The binder covers a patch near the start of the target sequence, a bacterial 3-oxoacyl-[acyl-carrier-protein] reductase. Here an exposed strand edge runs beside a helix with a largely hydrophobic face, and arginines flank both ends. The starting design, a 65-residue minibinder, pairs its third strand with that edge and lays its first helix against the target's helix.

Target: MLVNNAGIPGGGPFRTLGADDIERVVRVNLLGVMLGTHVFLPMMLERRRGHIVNVASLAGRFATPGEAVYAATKHAVVAFSESLYHELRPSGILVTAVNPGFTRTEGFPQVGIPRPLVMRPERVARVIVDVVRRDRAPEVSVPRTLAAAQVFRVLTPPLYRWGVGRLAASVGRRHASPRPLAG

Starting design: SNMLKILEKLPPEAREKIDDSDDDDDDRPFVKLSAVDEEDGIRIEVDGEIDDDGEPKIVIDYVPV

Co-folded model of the target and the binder:
């Protein structure tokens, strides 16, 4: 198996990001996954077996204020993983995007996120092991209740948008008061 | 890119920093690398082991510095 665990934080509201910040987040979070796959895929093709696990995020399926670039990279990781899953199945290779919820890790502060929504890195690691053991592909959410939240997005869009707005207010306190945009 | 140059050296450079665990465990390290990509401000960490079935297990971590 290959695990591509590429992710650095997106740095806050888009208006506050320098071009170098944008480029760095895209290079690490997206290009890092693609290049890790590029380097090790020939070995798996030669063996005609393997399982690539790409660590995406809740931001791979949801987008909230303050994470525009980060969410873009994680959506791209999900799409990349699904496309490769279909392409590589005939070669005996599985590809899975894992979407962890809010996880407390070094370099990834979870400021402004309710504590019941923050999960331990050990749980993510156990899910990755289970994904490989059970051949789960092309996408797995952690916790699995995040997949249920996607159902609410489709079936009750106003409630979903309201819930995202409440979460965004919590995150926004971390980035100081937003200034009104000129019209 | 610096990231690609670091990653492409992994298969030939696999033995540089193998930790000596004194266990008689059949999981054997075959690659262990920690390299700084100064342009991106990250440390690239690669840990690869071969399990009892001869299957490679590779984890690539990109850690901010």
């Amino acid at each position: 198996m290959l695990v591509n665990n590429a992710g650095i934080p997106g740095g806050g509201p888009f208006r506050t990001l320098g071009a170098d910040d944008i480029e760095r987040v895209v290079r690490v979070n997206l290009l890092g996954v693609m290049l890790g796959t590029h380097v090790f895929l020939p070995m798996m093709l030669e063996r005609r077996r393997g399982h690539i696990v790409n660590v995406a995020s809740l931001a791979g399926r949801f987008a909230t204020p303050g994470e525009a670039v980060y969410a873009a990279t994680k959506h791209a990781v999900v799409a990349f993983s699904e496309s490769l899953y279909h392409e590589l199945r005939p070669s005996g290779i599985l590809v899975t995007a894992v979407n962890p919820g809010f996880t407390r890790t070094e370099g990834f502060p979870q400021v402004g996120i309710p504590r019941p929504l923050v999960m331990r890195p050990e749980r993510v690691a156990r899910v990755i092991v289970d994904v490989v053991r059970r051949d789960r592909a092309p996408e797995v959410s952690v916790p699995r209740t995040l997949a249920a939240a996607q159902v609410f997005r489709v079936l009750t869009p106003p409630l979903y948008r309201w819930g995202v707005g409440r979460l965004a207010a919590s995150v926004g306190r971390r980035h100081a008061s937003p200034r009104p945009l000129a019209g | 890119s610096n990231m690609l140059k670091i990653l492409e050296k992994l298969p030939p450079e696999a033995r540089e920093k193998i930790d000596d665990s004194d266990d008689d465990d059949d999981d054997r390290p075959f690659v262990k690398l920690s390299a700084v990509d100064e342009e991106d401000g990250i440390r690239i960490e690669v840990d690869g082991e071969i399990d009892d079935d001869g299957e490679p297990k590779i984890v690539i971590d990109y850690v901010p510095v």

All structures and binding effects here are computed, and would need experiments to confirm them. Each variant is built on and compared with the parent, the best design up to that point. Mutations are always in the binder.

The first variant is L7K+D40W+D61G+P64A. In the parent, L7 rests on target L35 and V39, D40 touches target V28 and forms a salt bridge with R27, D61 hydrogen-bonds to target N5, and P64 meets target I8. Predicted binding worsens sharply, and the variant cannot be placed reliably on the target. Putting a charge on a hydrophobic patch and removing a salt bridge are both plausible causes, but no single mutation can be blamed.

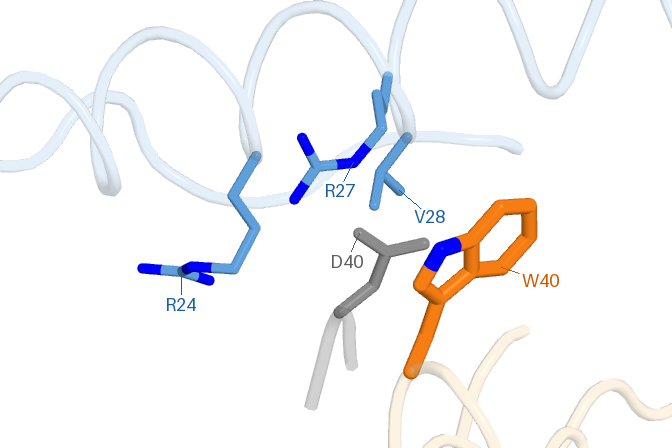
D40W near target R24, R27 and V28, with the variant laid onto the parent's pose and the old side chain in gray, the new in orange and target residues in blue. The close-ups each come from a single predicted structure, whose polar contacts are dashed; the description keeps to bonds found in a majority of the models.

E8Q+K57N+Y62F changes E8, which grazes target V39, K57, which lies against target M1, and Y62, which pairs with the backbone of target N5, covers A6 and V28, and both touches and hydrogen-bonds to G32. The predicted effect on binding is favorable, and this variant becomes the parent. Q8 has no lasting contact, N57 stays on M1, and F62 gives up only the hydrogen bond to G32. Binder I60 now reaches target G36. A plain aromatic ring may suit this nonpolar spot, though the credit could lie with any of the three.

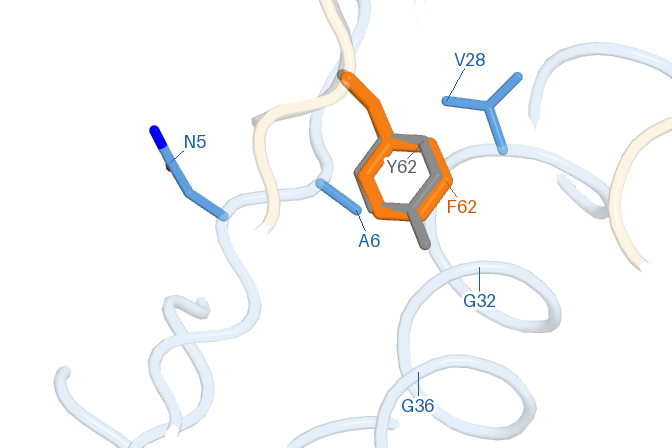
Y62F among target N5, A6, V28, G32 and G36.

P11K replaces a helix proline that makes no consistent contact with the target. The takeaway is that modelled binding holds about steady, so the parent stays. K11 reaches target V39, but that contact alone apparently adds little.

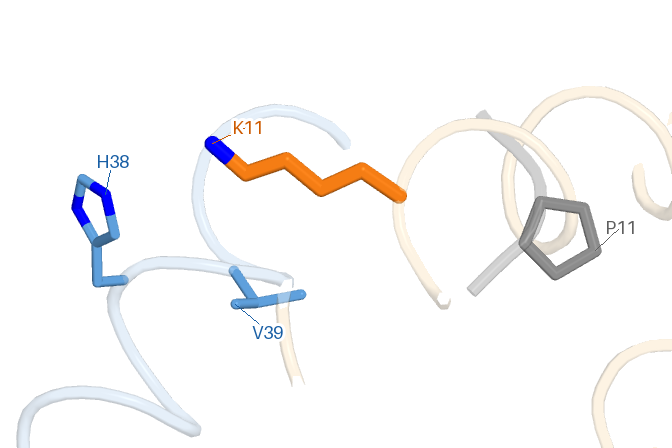
P11K beside target H38 and V39, with the parent laid onto the new pose.

I60T alters a strand residue whose side chain sits against target L2, G36 and F40 while its backbone pairs with V3 and N5. Relative to the parent, predicted binding deteriorates. T60 keeps the pairing and adds hydrogen bonds to target V3 and N4, but the hydrophobic contacts disappear, as does the backbone bond from binder F62 to target N5. The new polar bonds probably cannot repay the loss of nonpolar packing.

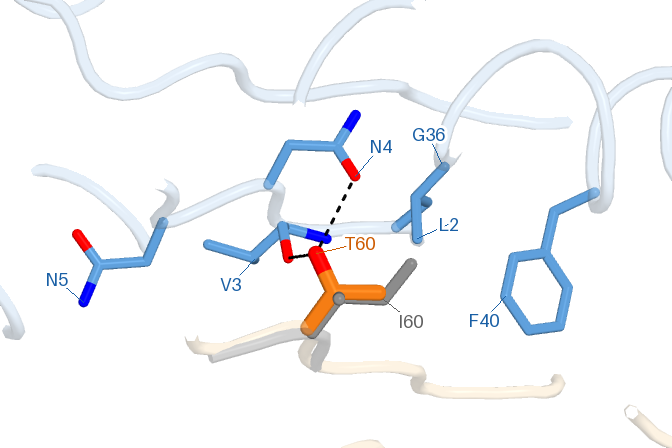
I60T with target L2, V3, N4, N5, G36 and F40.

I42V shortens a second-strand side chain that touches target V28. Should the binder carry it, affinity is expected to stay about level, and it is not kept. V42 still reaches V28, which suggests that the smaller side chain suffices. Contacts from binder I18 to target M43 and from binder P64 to target I8 lapse at no evident cost.

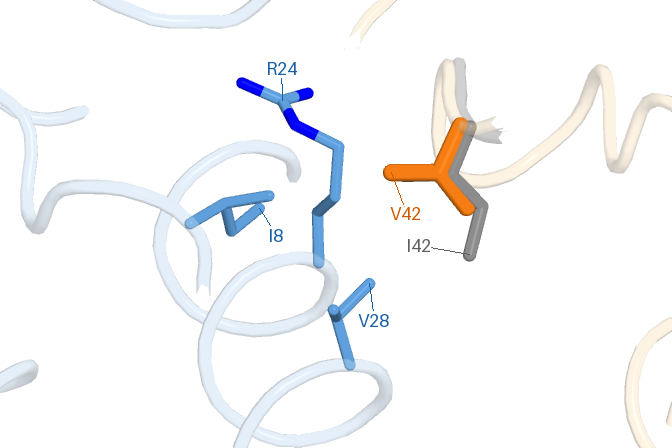
I42V near target I8, R24 and V28.

L4E+K17S+N57F+P64D replaces residues that touch target L35, E46, M1 and I8, respectively. The short version is that binding is predicted to be worse. E4, F57 and D64 keep their partners, and D64 adds a salt bridge to target R24, but S17 lets go of the target and binder D40 leaves target V28. A carboxylate against hydrophobic L35 may be part of the cost. Whatever the new salt bridge offers, it does not rescue the set.

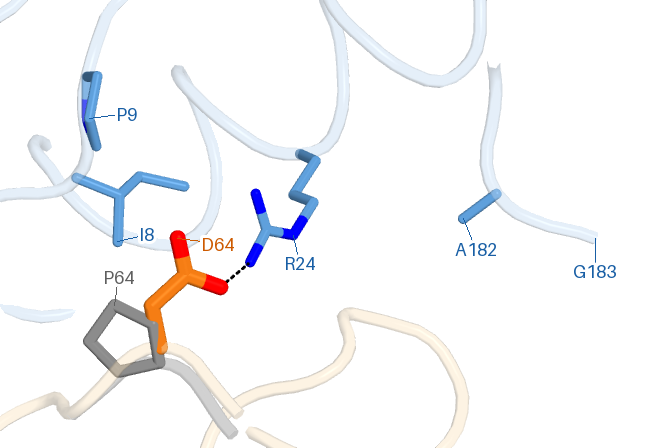
P64D with target I8, P9 and R24.

I58L swaps isomers at a position that pairs with the backbone of target M1 and V3 and nestles against L2, F40 and M43. Computed binding worsens. L58 preserves the pairing and the F40 contact but loses L2 and M43. The two side chains are equally large, so shape is the likely issue: isoleucine branches next to the backbone, which favors a strand and seems to fit this recess better.

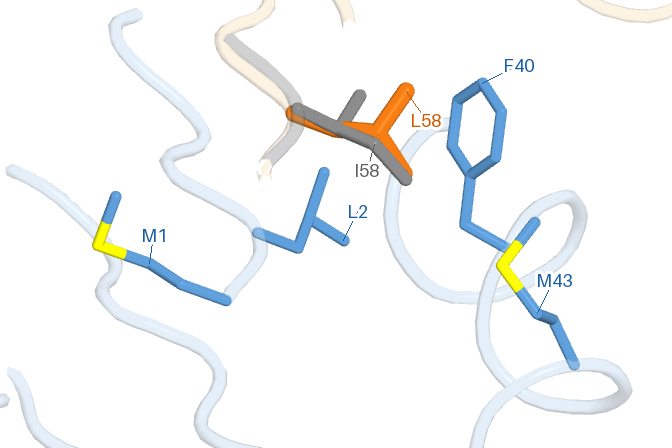
I58L against target M1, L2, F40 and M43.

E16V+V46I+I58Y+P64Y touches that recess too. Besides I58, it replaces E16, which has a backbone hydrogen bond to target M43, V46, which meets target F40, and P64, which meets target I8. The predicted effect is strongly detrimental, and no dependable binding arrangement emerges. Larger side chains at both 46 and 58 could crowd F40, although the other mutations may contribute.

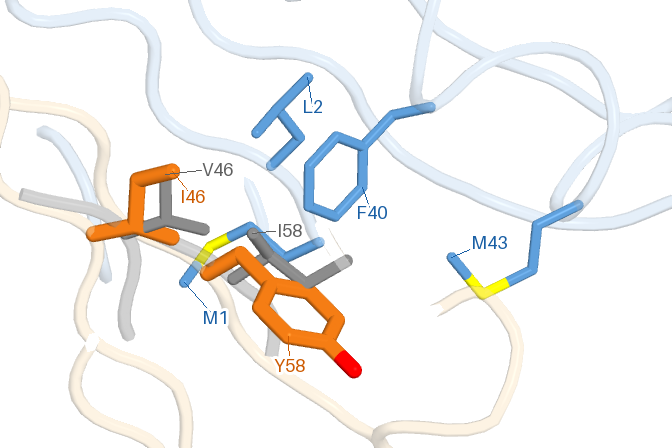
I58Y and V46I near target M1, L2, F40 and M43.

G41I puts a branched side chain on a second-strand glycine that only brushes target R24. The takeaway here is that predicted binding deteriorates sharply. The complex is too uncertain for new contacts to be read. Glycine may be needed for a backbone shape next to the D40 loop, or there may be no room for isoleucine.

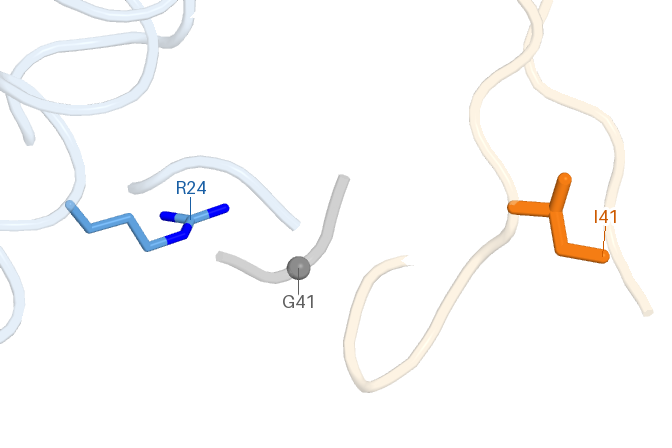
G41I beside target R24, with the variant laid onto the parent's pose.

E16T changes only the helix glutamate whose backbone bonds to target M43. Against the parent, modelled binding is essentially unchanged, and the mutation is dropped. T16 has no regular partner on the target, and binder I18 also leaves M43, so both contacts seem dispensable.

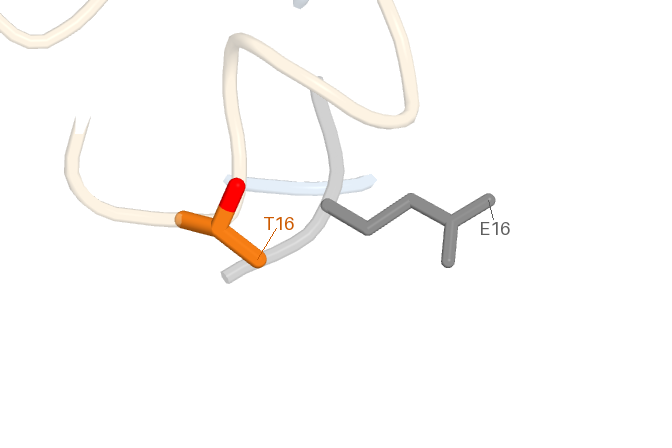
E16T, with the parent laid onto the new pose and no target residue close enough to draw.

P11K+F30Y+G48Y+E55D combines three positions that make no consistent target contact with E55, which forms salt bridges to target R47 and R49 and also leans on R49. With these mutations, affinity is predicted to rise, and the variant becomes the parent. K11 lies across target V39 and F40, while D55 keeps both salt bridges with a shorter side chain. Neither tyrosine settles on the target in this model, and binder L10 and I18 lose target F40 and M43, respectively. P11K alone is neutral, so the gain presumably needs at least one of the others.

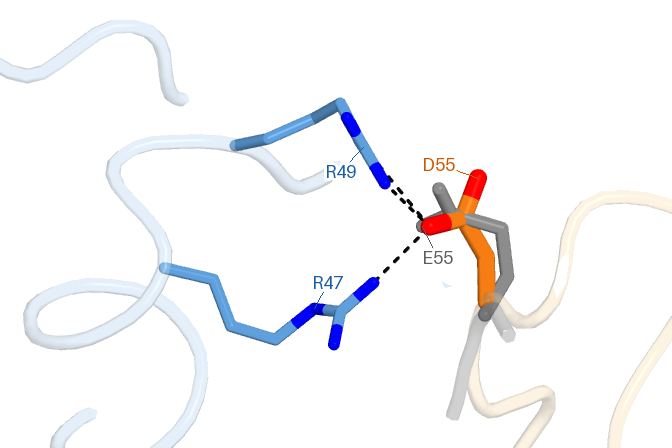
E55D with target R47 and R49.

D61N removes the charge from a strand residue that hydrogen-bonds to target N5. In short, the prediction is for little change, and the parent stands. N61 makes the same bond, so the charge appears unnecessary. Binder D40 loses a backbone hydrogen bond to target R24 without a clear penalty.

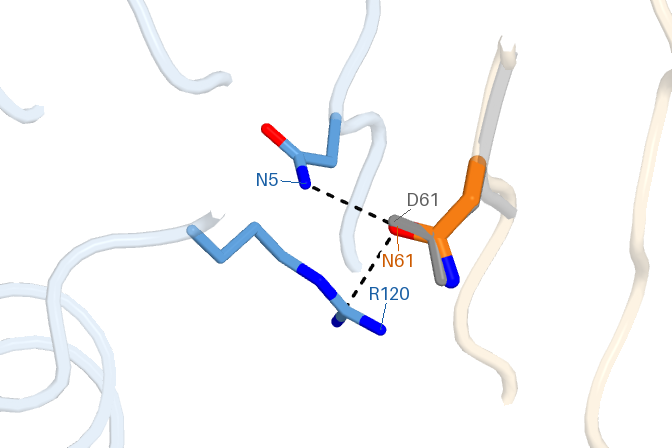
D61N near target N5 and R120.

D61L replaces the same aspartate, the hydrogen-bond partner of target N5, with a hydrophobic residue. Predicted binding holds, and D61 is retained. L61 simply rests against N5, and the bond from binder D40 to target R24 again lapses. Even the hydrogen bond at position 61 looks optional.

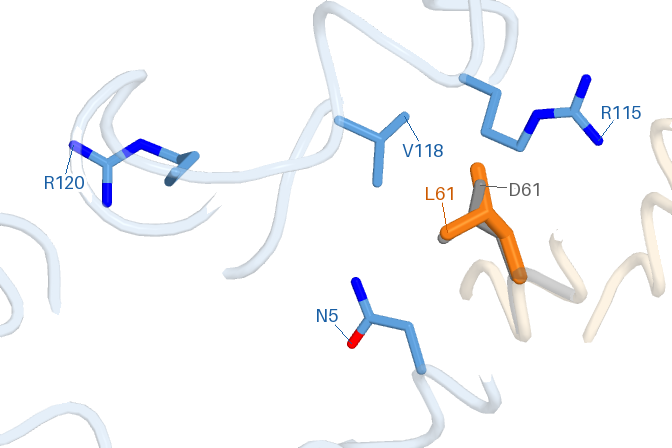
D61L with target N5, R115, V118 and R120.

D55P replaces the aspartate that bridges target R47 and R49. The computed effect on binding is detrimental. P55 touches R49 but forms neither salt bridge. The lost charge pairing is the likeliest reason, though proline may also constrain the start of the strand.

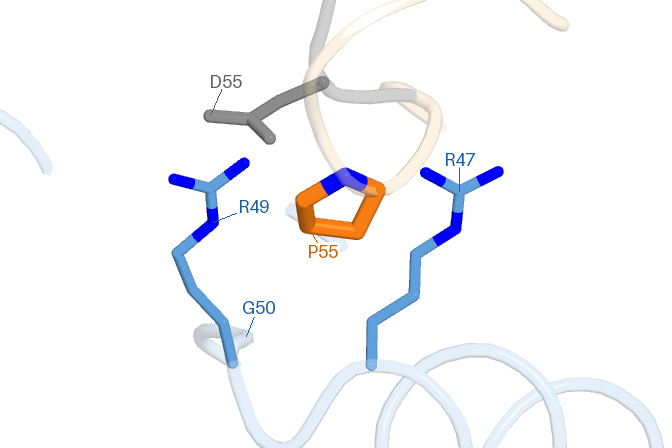
D55P beside target R47, R49 and G50.

D19A changes a first-helix residue with no persistent target contact. The takeaway is that predicted binding improves greatly, and this variant becomes the parent. A19 does not engage the target either, but other contacts shift. Binder M3 trades target L35 for R27 and L31, binder K11 gains a hydrogen bond to the backbone of target V39, and binder D40 no longer presses against target R27. The effect is presumably indirect: alanine favors a helix more than aspartate does and removes a charge from a very acidic stretch, which may help the helix seat itself.

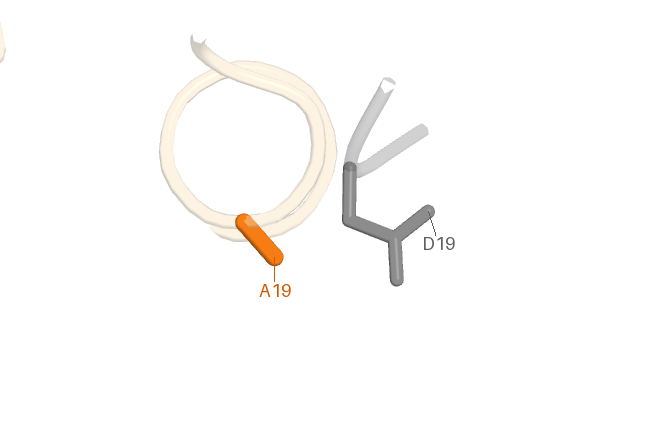
D19A, with the parent laid onto the new pose and no target residue near enough to show.

G41A+I58V+F62Y changes G41, now hydrogen-bonded through the backbone to target R24, I58 in the recess of target L2, F40 and M43, and F62 over target A6, V28 and G32. Compared with the parent, modelled binding deteriorates. A41 keeps its bond and Y62 regains the one to G32, but V58 falls short of M43. Binder M3 slips from target R27 and L31 back to L35. An underfilled recess would agree with the I58L result, but the three mutations are not separated.

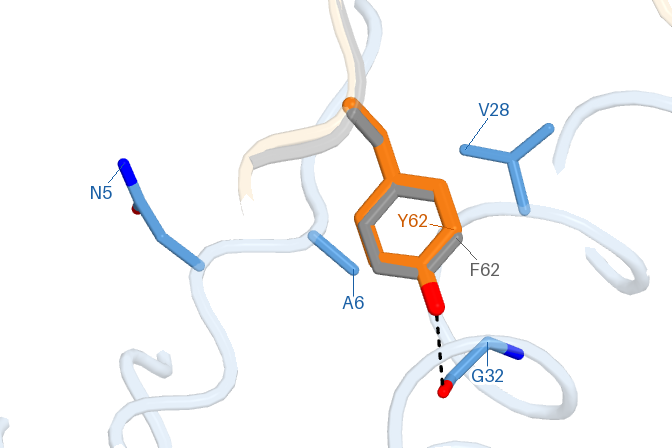
F62Y with target N5, A6, V28 and G32.

D61N returns on the parent that now carries A19, where D61 still hydrogen-bonds to target N5. Affinity is expected to hold steady, and the parent is unchanged. N61 preserves the bond, again suggesting that charge matters little here.

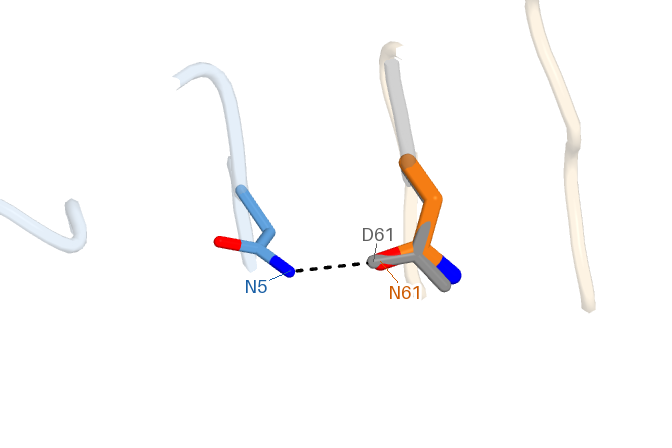
D61N beside target N5.

Q8P puts proline in the first helix, at a residue that just skims target V39. The short version is a prediction of much worse binding. P8 does contact V39, but binder M3, L7 and K11 lose target V28, V39 and M43, respectively. Proline lacks the backbone NH that a helix needs, so it probably distorts this one and displaces its neighbors.

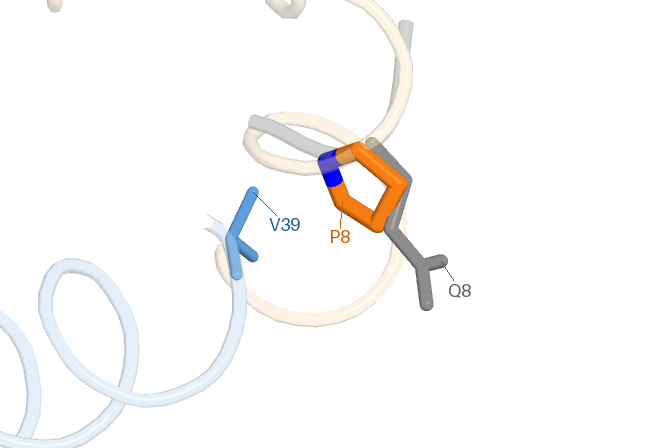
Q8P next to target V39.

The best design overall is the D19A variant, which differs from the start by E8Q+P11K+D19A+F30Y+G48Y+E55D+K57N+Y62F. It is predicted to bind far better than the starting design, and its interface is modelled with confidence. In this model, binder Y48 also lies against target F40 and M43.

Final design: SNMLKILQKLKPEAREKIADSDDDDDDRPYVKLSAVDEEDGIRIEVDYEIDDDGDPNIVIDFVPV

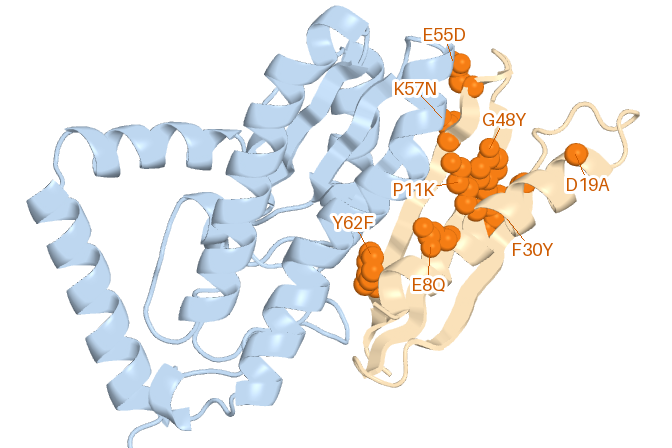
The whole final complex, with the target in pale blue, the binder in pale orange and side chains that differ from the start as orange spheres.

For this target, the predictions favor a binder strand that pairs with the backbone of target M1, V3 and N5 and turns hydrophobic side chains toward the neighboring helix. Isoleucine is preferred at binder 58 and 60, against target L2, G36, F40 and M43. The best design also has phenylalanine at 62, over target A6, V28 and G32, though that choice is never tested alone. At the edges, the predictions favor an acidic residue at binder 55 for target R47 and R49, and glycine at 41 beside target R24. Binder D40 pairs with target R27 and is changed only in company.

They also favor an intact first helix, with binder M3, L4, L7 and K11 covering the target helix from R27 to M43, and alanine at 19 behind the interface. Binder positions 16, 42 and 61 tolerate the single substitutions tried. The changes to avoid are threonine at 60, leucine at 58, a bulky side chain at 41, and proline at 8 or 55.